The target, a bacterial ATP-dependent Zn protease or one domain of it, had this sequence: MESAPRLKAEIWVKGLIRRCEVEGVTAMVVRRGDATSGTVLVKVNTLDGKARVYSPTRDGDGALIWMSAGEARPEAEADAYIEKQRKFDPDLWVVEIEDRAGRHFLLEPVN

The starting design, a 67-residue minibinder, had this one: MSNAERVAQFARDLAEDIELLEEMIRQGPGGEYSDPEMQMQIIIILLTIYEIIVHYRRAVRDRRRNQ

The two are predicted to dock like this:
Amino acid sequence: MESAPRLKAEIWVKGLIRRCEVEGVTAMVVRRGDATSGTVLVKVNTLDGKARVYSPTRDGDGALIWMSAGEARPEAEADAYIEKQRKFDPDLWVVEIEDRAGRHFLLEPVN
Amino acid sequence: MSNAERVAQFARDLAEDIELLEEMIRQGPGGEYSDPEMQMQIIIILLTIYEIIVHYRRAVRDRRRNQ
Repeated sequence: MESAPRLKAEIWVKGLIRRCEVEGVTAMVVRRGDATSGTVLVKVNTLDGKARVYSPTRDGDGALIWMSAGEARPEAEADAYIEKQRKFDPDLWVVEIEDRAGRHFLLEPVN
Repeated sequence: MSNAERVAQFARDLAEDIELLEEMIRQGPGGEYSDPEMQMQIIIILLTIYEIIVHYRRAVRDRRRNQ
């Protein structure tokens, strides 16, 4: 059983934030998780009172893919979902991207 | 945050990024960092330098507008 090499979470998160910054997009760590193996949730705030949350999972071949809970929702609902996930996974990172166009800057497939 | 303040922040970030790269090199093969992680760290450094250049150029432009 093989899967693609995984970066330590801290390095992966820093890379994402830098990709956002070079495009003029603000990104920040809202919740620091485990530096080595923490799972990362990505919240995209569209600056209109709404946000969309991307959660990582694996496809049938073990490759990283991202899942969204649907369209952008009121930010309070996105934050409630994140808080629920944090209660189940204390090692969780949360990265927030602020972009009116709703860009997520993820390099892996998004379903 | 002003462009000049962003340059200062990215310069501090760059210093930290370089310190981690030095540690990765010091540990060498068989250390706690993989080749993809070293490659990503190098990319992070390059992007941080790019941000310094961009914000520096903007800071110069901002000063000309205020004259």

The site ran from a target loop (Pro5, Arg6, Leu7, Lys8) along a helical surface (Ile11, Lys14, Gly15, Arg18, Arg19, Glu21, Val22), mixing hydrophobic patches with mostly positive charges. Binder helix 2 lay along it, flanked by helix 1 and the connecting loop. Every structure and binding outcome here came from computation rather than experiment. Each design was made from, and compared with, the best so far, called the baseline.

Design 1 introduced p.Phe10Leu + p.Asp13Glu in helix 1, and their predicted effect was to boost binding. Phe10 had rested against target Glu21, whereas Leu10 only grazed target Arg18. Asp13 had scarcely reached that arginine, but Glu13, one methylene longer, formed a salt bridge with it. Elsewhere, binder Arg6 paired with target Glu21, binder Glu51 came near that same carboxylate, and binder Ile44 lost contact with target Arg18. The new salt bridges plausibly explained the gain, though neither mutation was tested alone. Both entered the baseline.

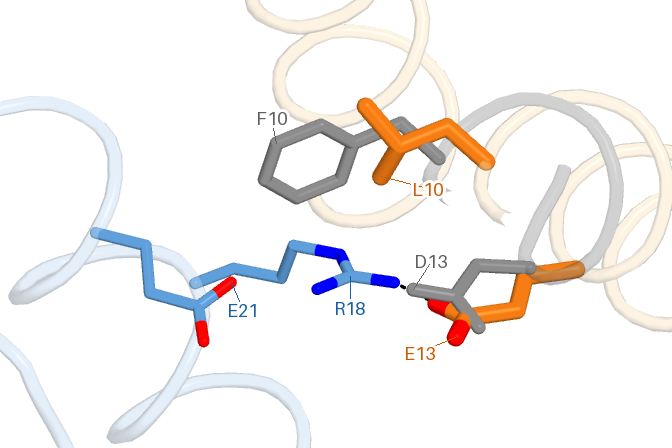
The p.Phe10Leu + p.Asp13Glu mutations beside target Arg18 and Glu21, with old side chains gray, new ones orange and target residues blue. Each close-up shows one of several predicted models, with close polar atoms joined by dashes; some don't hold up in repeat predictions, and the text doesn't count them.

Under p.Ile44Glu + p.Leu47Asp, the computed affinity of design 2 fell steeply. In helix 2, Ile44 had lain against target Lys14 and Gly15, and Leu47 against target Arg18 and Val22. The variant could not be placed reliably, suggesting that nearby positive charges did not compensate for losing hydrophobic packing.

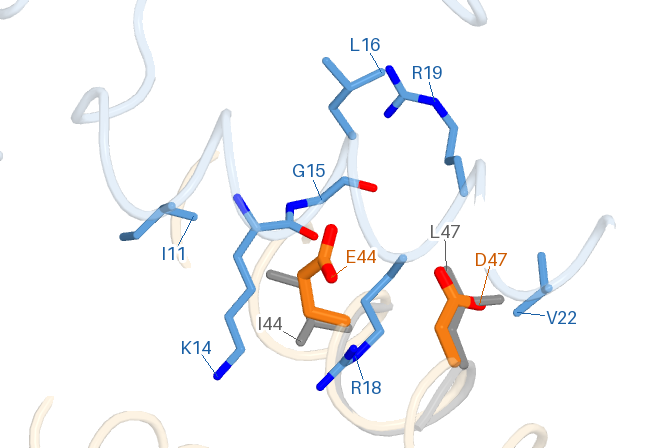
The p.Ile44Glu + p.Leu47Asp variant overlaid on the baseline pose, near target Lys14, Gly15, Arg18 and Val22.

Design 3 altered helix 2 by p.Glu51Leu, and its modelled grip tightened greatly. Both side chains touched target Glu21 and Val22, but the glutamate had put two negative charges close together. Leucine presumably kept the packing while removing the repulsion. This became the baseline.

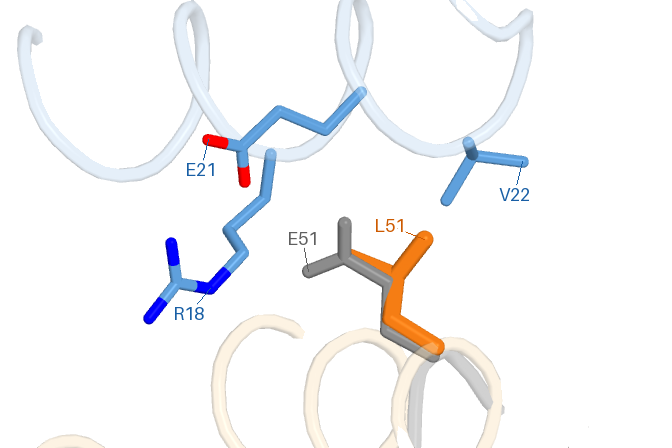
The p.Glu51Leu mutation beside target Arg18, Glu21 and Val22.

For design 4, p.Tyr50Phe + p.Leu51Trp, the computed verdict was strongly detrimental. Binder Tyr50 and Leu51 had both met target Val22, and no dependable binding arrangement emerged after their replacement. The bulky indole may have crowded this end of the site, although its effect could not be separated from losing the tyrosine hydroxyl.

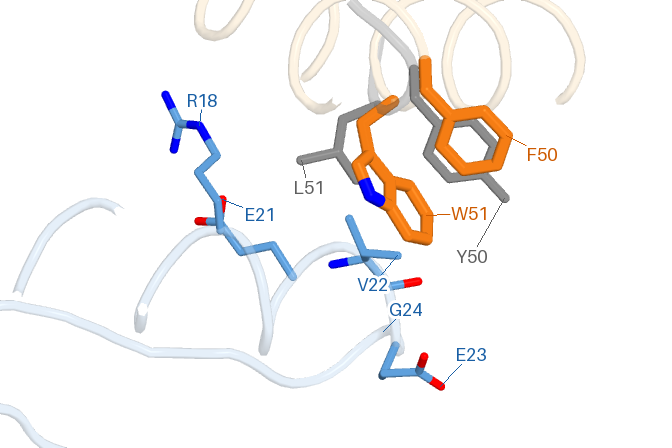
The p.Tyr50Phe + p.Leu51Trp variant overlaid on the baseline pose, near target Arg18, Glu21 and Val22.

What p.Thr48Trp did in design 5 was to reduce predicted binding sharply. Thr48, in helix 2, had hydrogen-bonded to target Arg18; with tryptophan, the binder's placement became uncertain. A large, mostly nonpolar ring was probably a poor substitute for that polar contact.

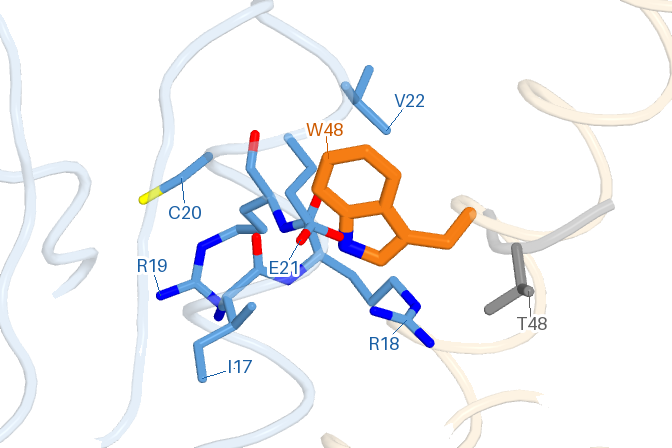
The p.Thr48Trp variant overlaid on the baseline pose, near target Arg18, Arg19 and Val22.

With p.Tyr50Met, the expected affinity of design 6 hardly moved. The binder's tyrosine had leaned on target Val22, while methionine made no lasting contact, so that packing appeared dispensable. The baseline kept Tyr50.

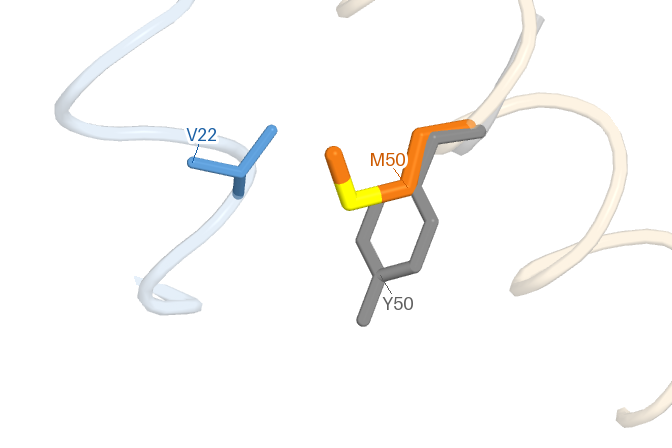
The p.Tyr50Met mutation beside target Val22.

Design 7 changed helix 2 by p.Glu37Gln + p.Leu47Phe, and its predicted hold loosened greatly. Glu37 had nestled against target Leu7, Lys8 and Ile11, forming both a salt bridge to Lys8 and a hydrogen bond to its backbone. Leu47 had covered target Arg18 and Val22. The binder now sat differently, with neither new residue steadily engaged. Lost charge, added bulk or both could have been responsible.

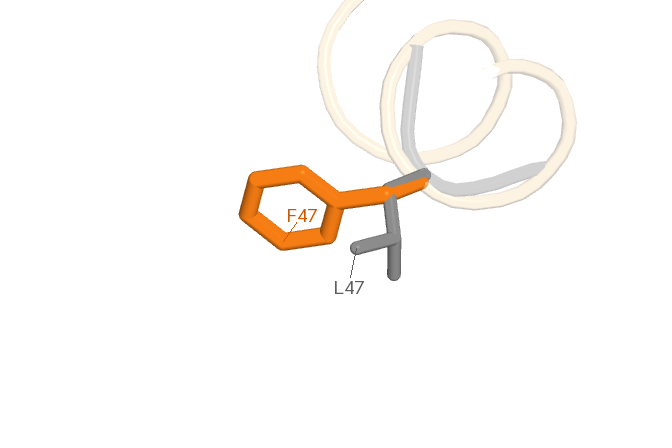
The p.Leu47Phe mutation, with the baseline binder overlaid on the variant's pose and no target residue near enough to draw.

Design 8, p.Asp17Tyr + p.Pro36Tyr, was predicted to be highly detrimental. Asp17 in helix 1 had formed a salt bridge with target Lys14, and Pro36 in helix 2 had touched target Pro5. No trustworthy complex was obtained with the two tyrosines, leaving their separate costs unknown.

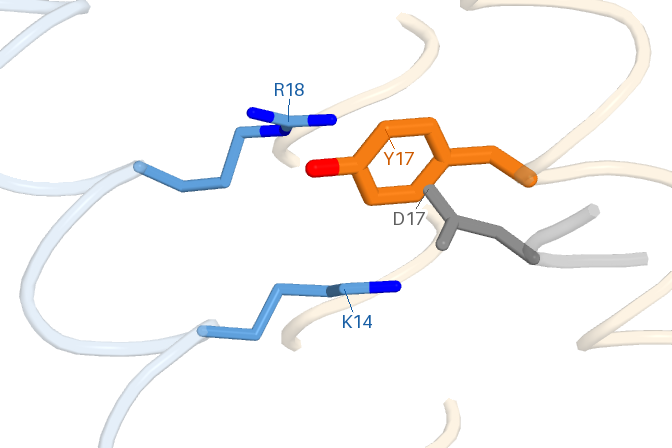
The p.Asp17Tyr mutation overlaid on the baseline pose, near target Lys14 and Arg18.

In design 9, p.Arg6Tyr left computed binding essentially as it was. This helix 1 position exchanged a salt bridge with target Glu21 for a hydrogen bond to the same residue. Either polar contact seemed adequate, and the mutation was not carried forward.

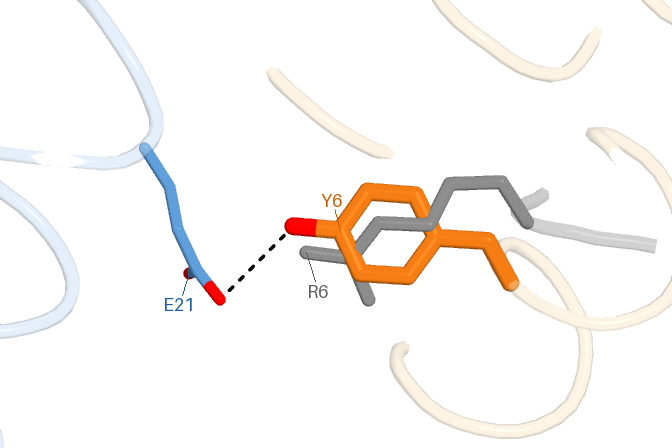
The binder's p.Arg6Tyr mutation beside target Glu21.

Under p.Glu37Arg, the modelled affinity of design 10 dropped far below the baseline. The arginine lay against target Arg6 and Leu7 but lacked the glutamate's bonds to target Lys8. Binder Glu32 also lost its backbone hydrogen bond to that lysine, and binder Tyr33 left target Lys8 and Ile11. Placing positive charge beside a positive loop apparently disturbed the neighboring contacts too.

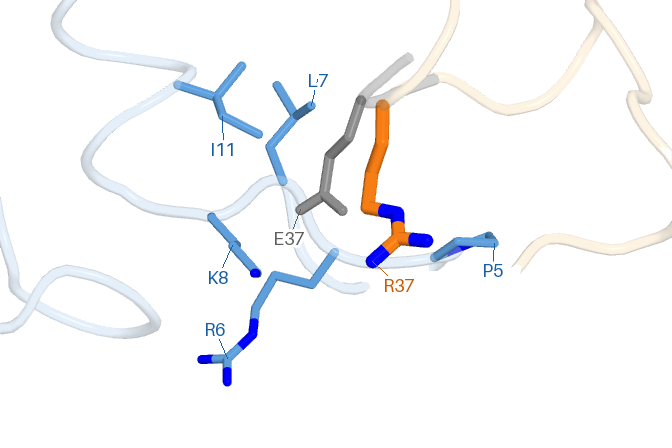
The p.Glu37Arg mutation beside target Arg6, Leu7, Lys8 and Ile11.

Design 11 carried p.Thr48Leu, and its predicted grip was much looser. The binder adopted another orientation, in which leucine only brushed target Arg18. Like tryptophan, it lacked a side-chain oxygen to accept the arginine's hydrogen bond, suggesting that polarity mattered here.

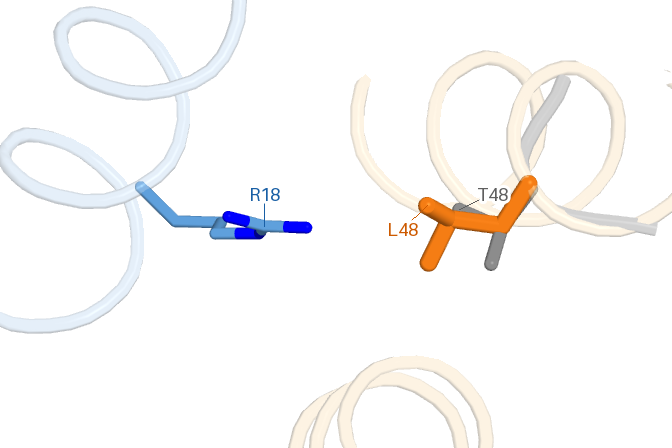
The p.Thr48Leu mutation near target Arg18, with the baseline binder overlaid on the variant's pose.

For design 12, p.Met24Ile, the computed verdict was severely unfavorable. Met24 in helix 1 had made only glancing contact with target Ile11, yet the variant had no well-defined position on the target. The contacts did not explain so large a loss.

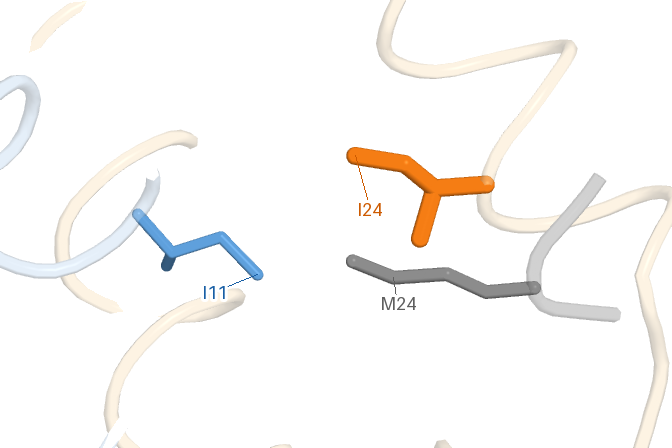
The p.Met24Ile variant overlaid on the baseline pose, near target Ile11.

The effect of p.Glu37Tyr + p.Ile44Thr in design 13 was to weaken predicted binding greatly. Tyr37 still touched target Lys8 and Ile11, without the glutamate's polar bonds, and Thr44 retained target Lys14 but not Gly15. Binder Glu32 lost its bond to target Lys8, and binder Pro36 left target Pro5. New packing by binder Asp17, Leu20 and Leu47, on target Lys14, Ile11 and Arg19 respectively, evidently did not compensate.

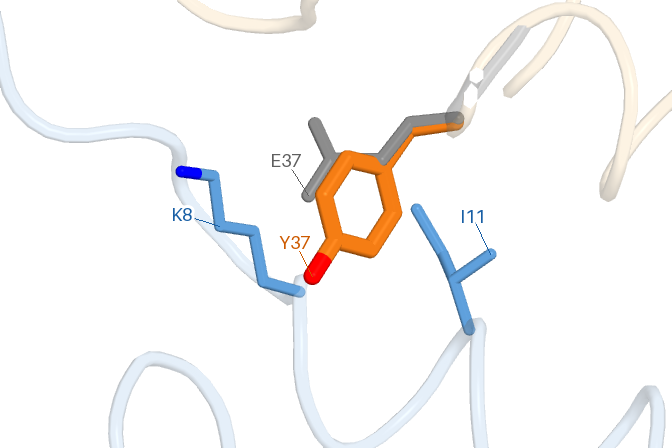
The p.Glu37Tyr mutation near target Lys8 and Ile11, with the baseline binder overlaid on the variant's pose.

With p.Ile44Gln, the expected affinity of design 14 moved sharply downward. Isoleucine's fit against target Lys14 and Gly15 gave way to an uncertain placement. Glycine leaves the helix backbone open to close packing, which probably suited a branched hydrocarbon better than a polar amide.

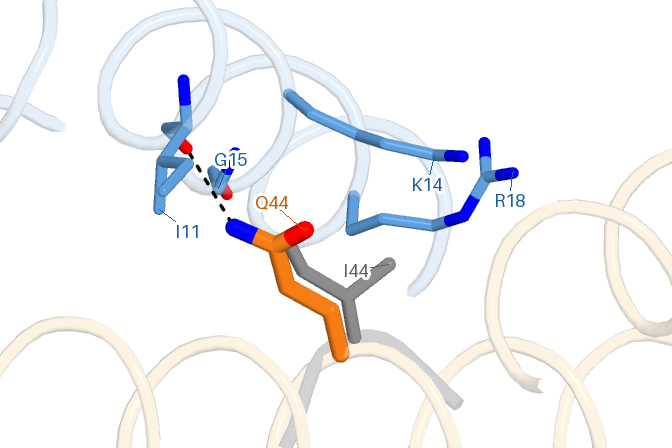
The p.Ile44Gln mutation beside target Ile11, Lys14, Gly15 and Arg18.

Design 15 altered the binder by p.Leu47Met, and its modelled grip tightened. Methionine contacted target Arg18 and Val22, just as leucine had, so the partners alone did not explain the gain. Its flexible, unbranched chain may have fitted between them more closely. The mutation joined the baseline.

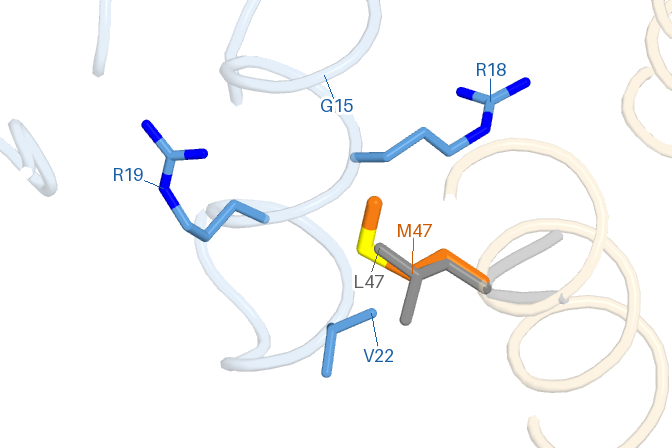
The p.Leu47Met mutation beside target Gly15, Arg18, Arg19 and Val22.

Design 16, p.Glu37Val, was predicted to be detrimental. Valine preserved packing with target Lys8 and Ile11 but could form neither of the glutamate's polar bonds, and binder Glu32 again released the lysine. Binder Leu20 and Ile44 gained contact with target Ile11, and binder Met47 with target Arg19, perhaps softening the loss.

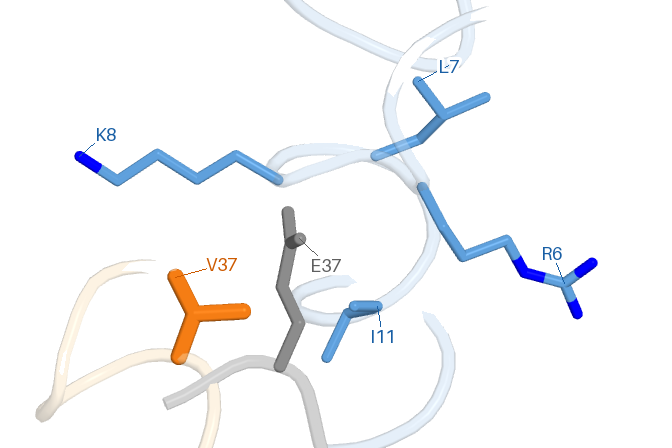
The p.Glu37Val mutation beside target Leu7, Lys8 and Ile11.

In design 17, p.Gln41His + p.Thr48Glu left predicted binding about the same. In helix 2, Gln41 had skimmed target Ile11, and His41 had no consistent partner. Glu48 replaced threonine's hydrogen bond with salt bridges to target Lys14 and Arg18, also lying against the latter. This fitted a preference for side-chain oxygen at position 48, though the two effects were not separated. Neither mutation was kept.

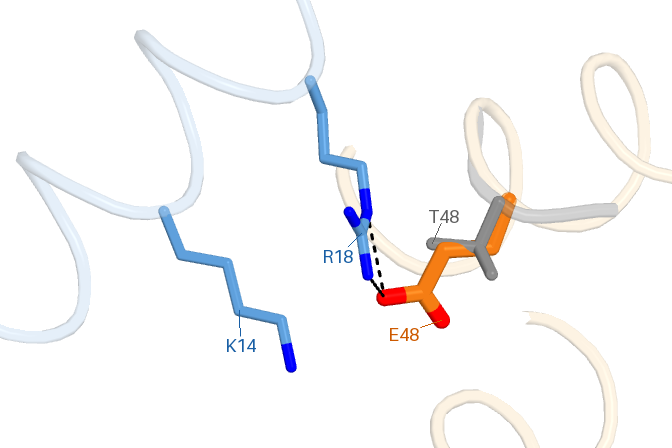
The p.Thr48Glu mutation beside target Lys14 and Arg18.

The best overall was design 15, combining p.Phe10Leu + p.Asp13Glu + p.Leu47Met + p.Glu51Leu. Its interface was modelled with confidence, and its predicted binding was far better than that of the start.

Its sequence was: MSNAERVAQLARELAEDIELLEEMIRQGPGGEYSDPEMQMQIIIILMTIYLIIVHYRRAVRDRRRNQ

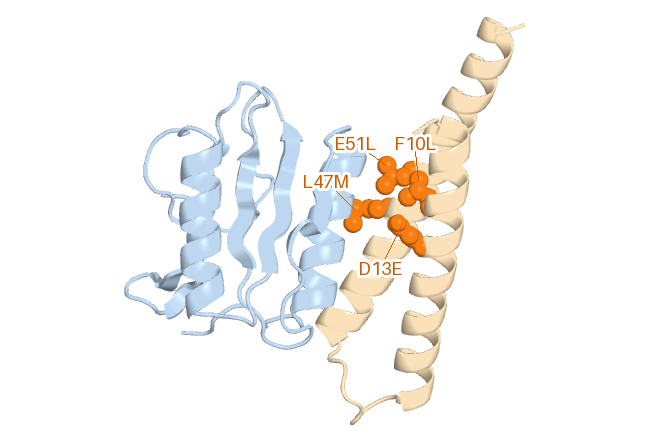
The whole final complex, with the target pale blue, the binder pale orange and side chains differing from the start as orange spheres.

Overall, the predictions favored an interface carried by binder helix 2. At the target loop, they preferred binder Glu37 bonded to target Lys8, accompanied by the binder's Glu32 backbone and packing from its Tyr33 and Met40. Along the target helix, they favored nonaromatic hydrophobic binder residues: Ile44 over target Lys14 and Gly15, Met47 against target Arg18 and Val22, and Leu51 beside target Glu21. Binder position 48 suited a polar partner for target Arg18, while Glu13 and Asp17 of helix 1 supplied complementary charges. Binder positions 6 and 50 tolerated the replacements tried.

The predictions argued against replacing the binder's Glu37, and against a polar residue at 44, leucine or tryptophan at 48, an acid at 51 or isoleucine at 24. Aromatic rings at binder positions 17, 36, 47 and 51 also fared poorly, but only paired mutations supported that caution.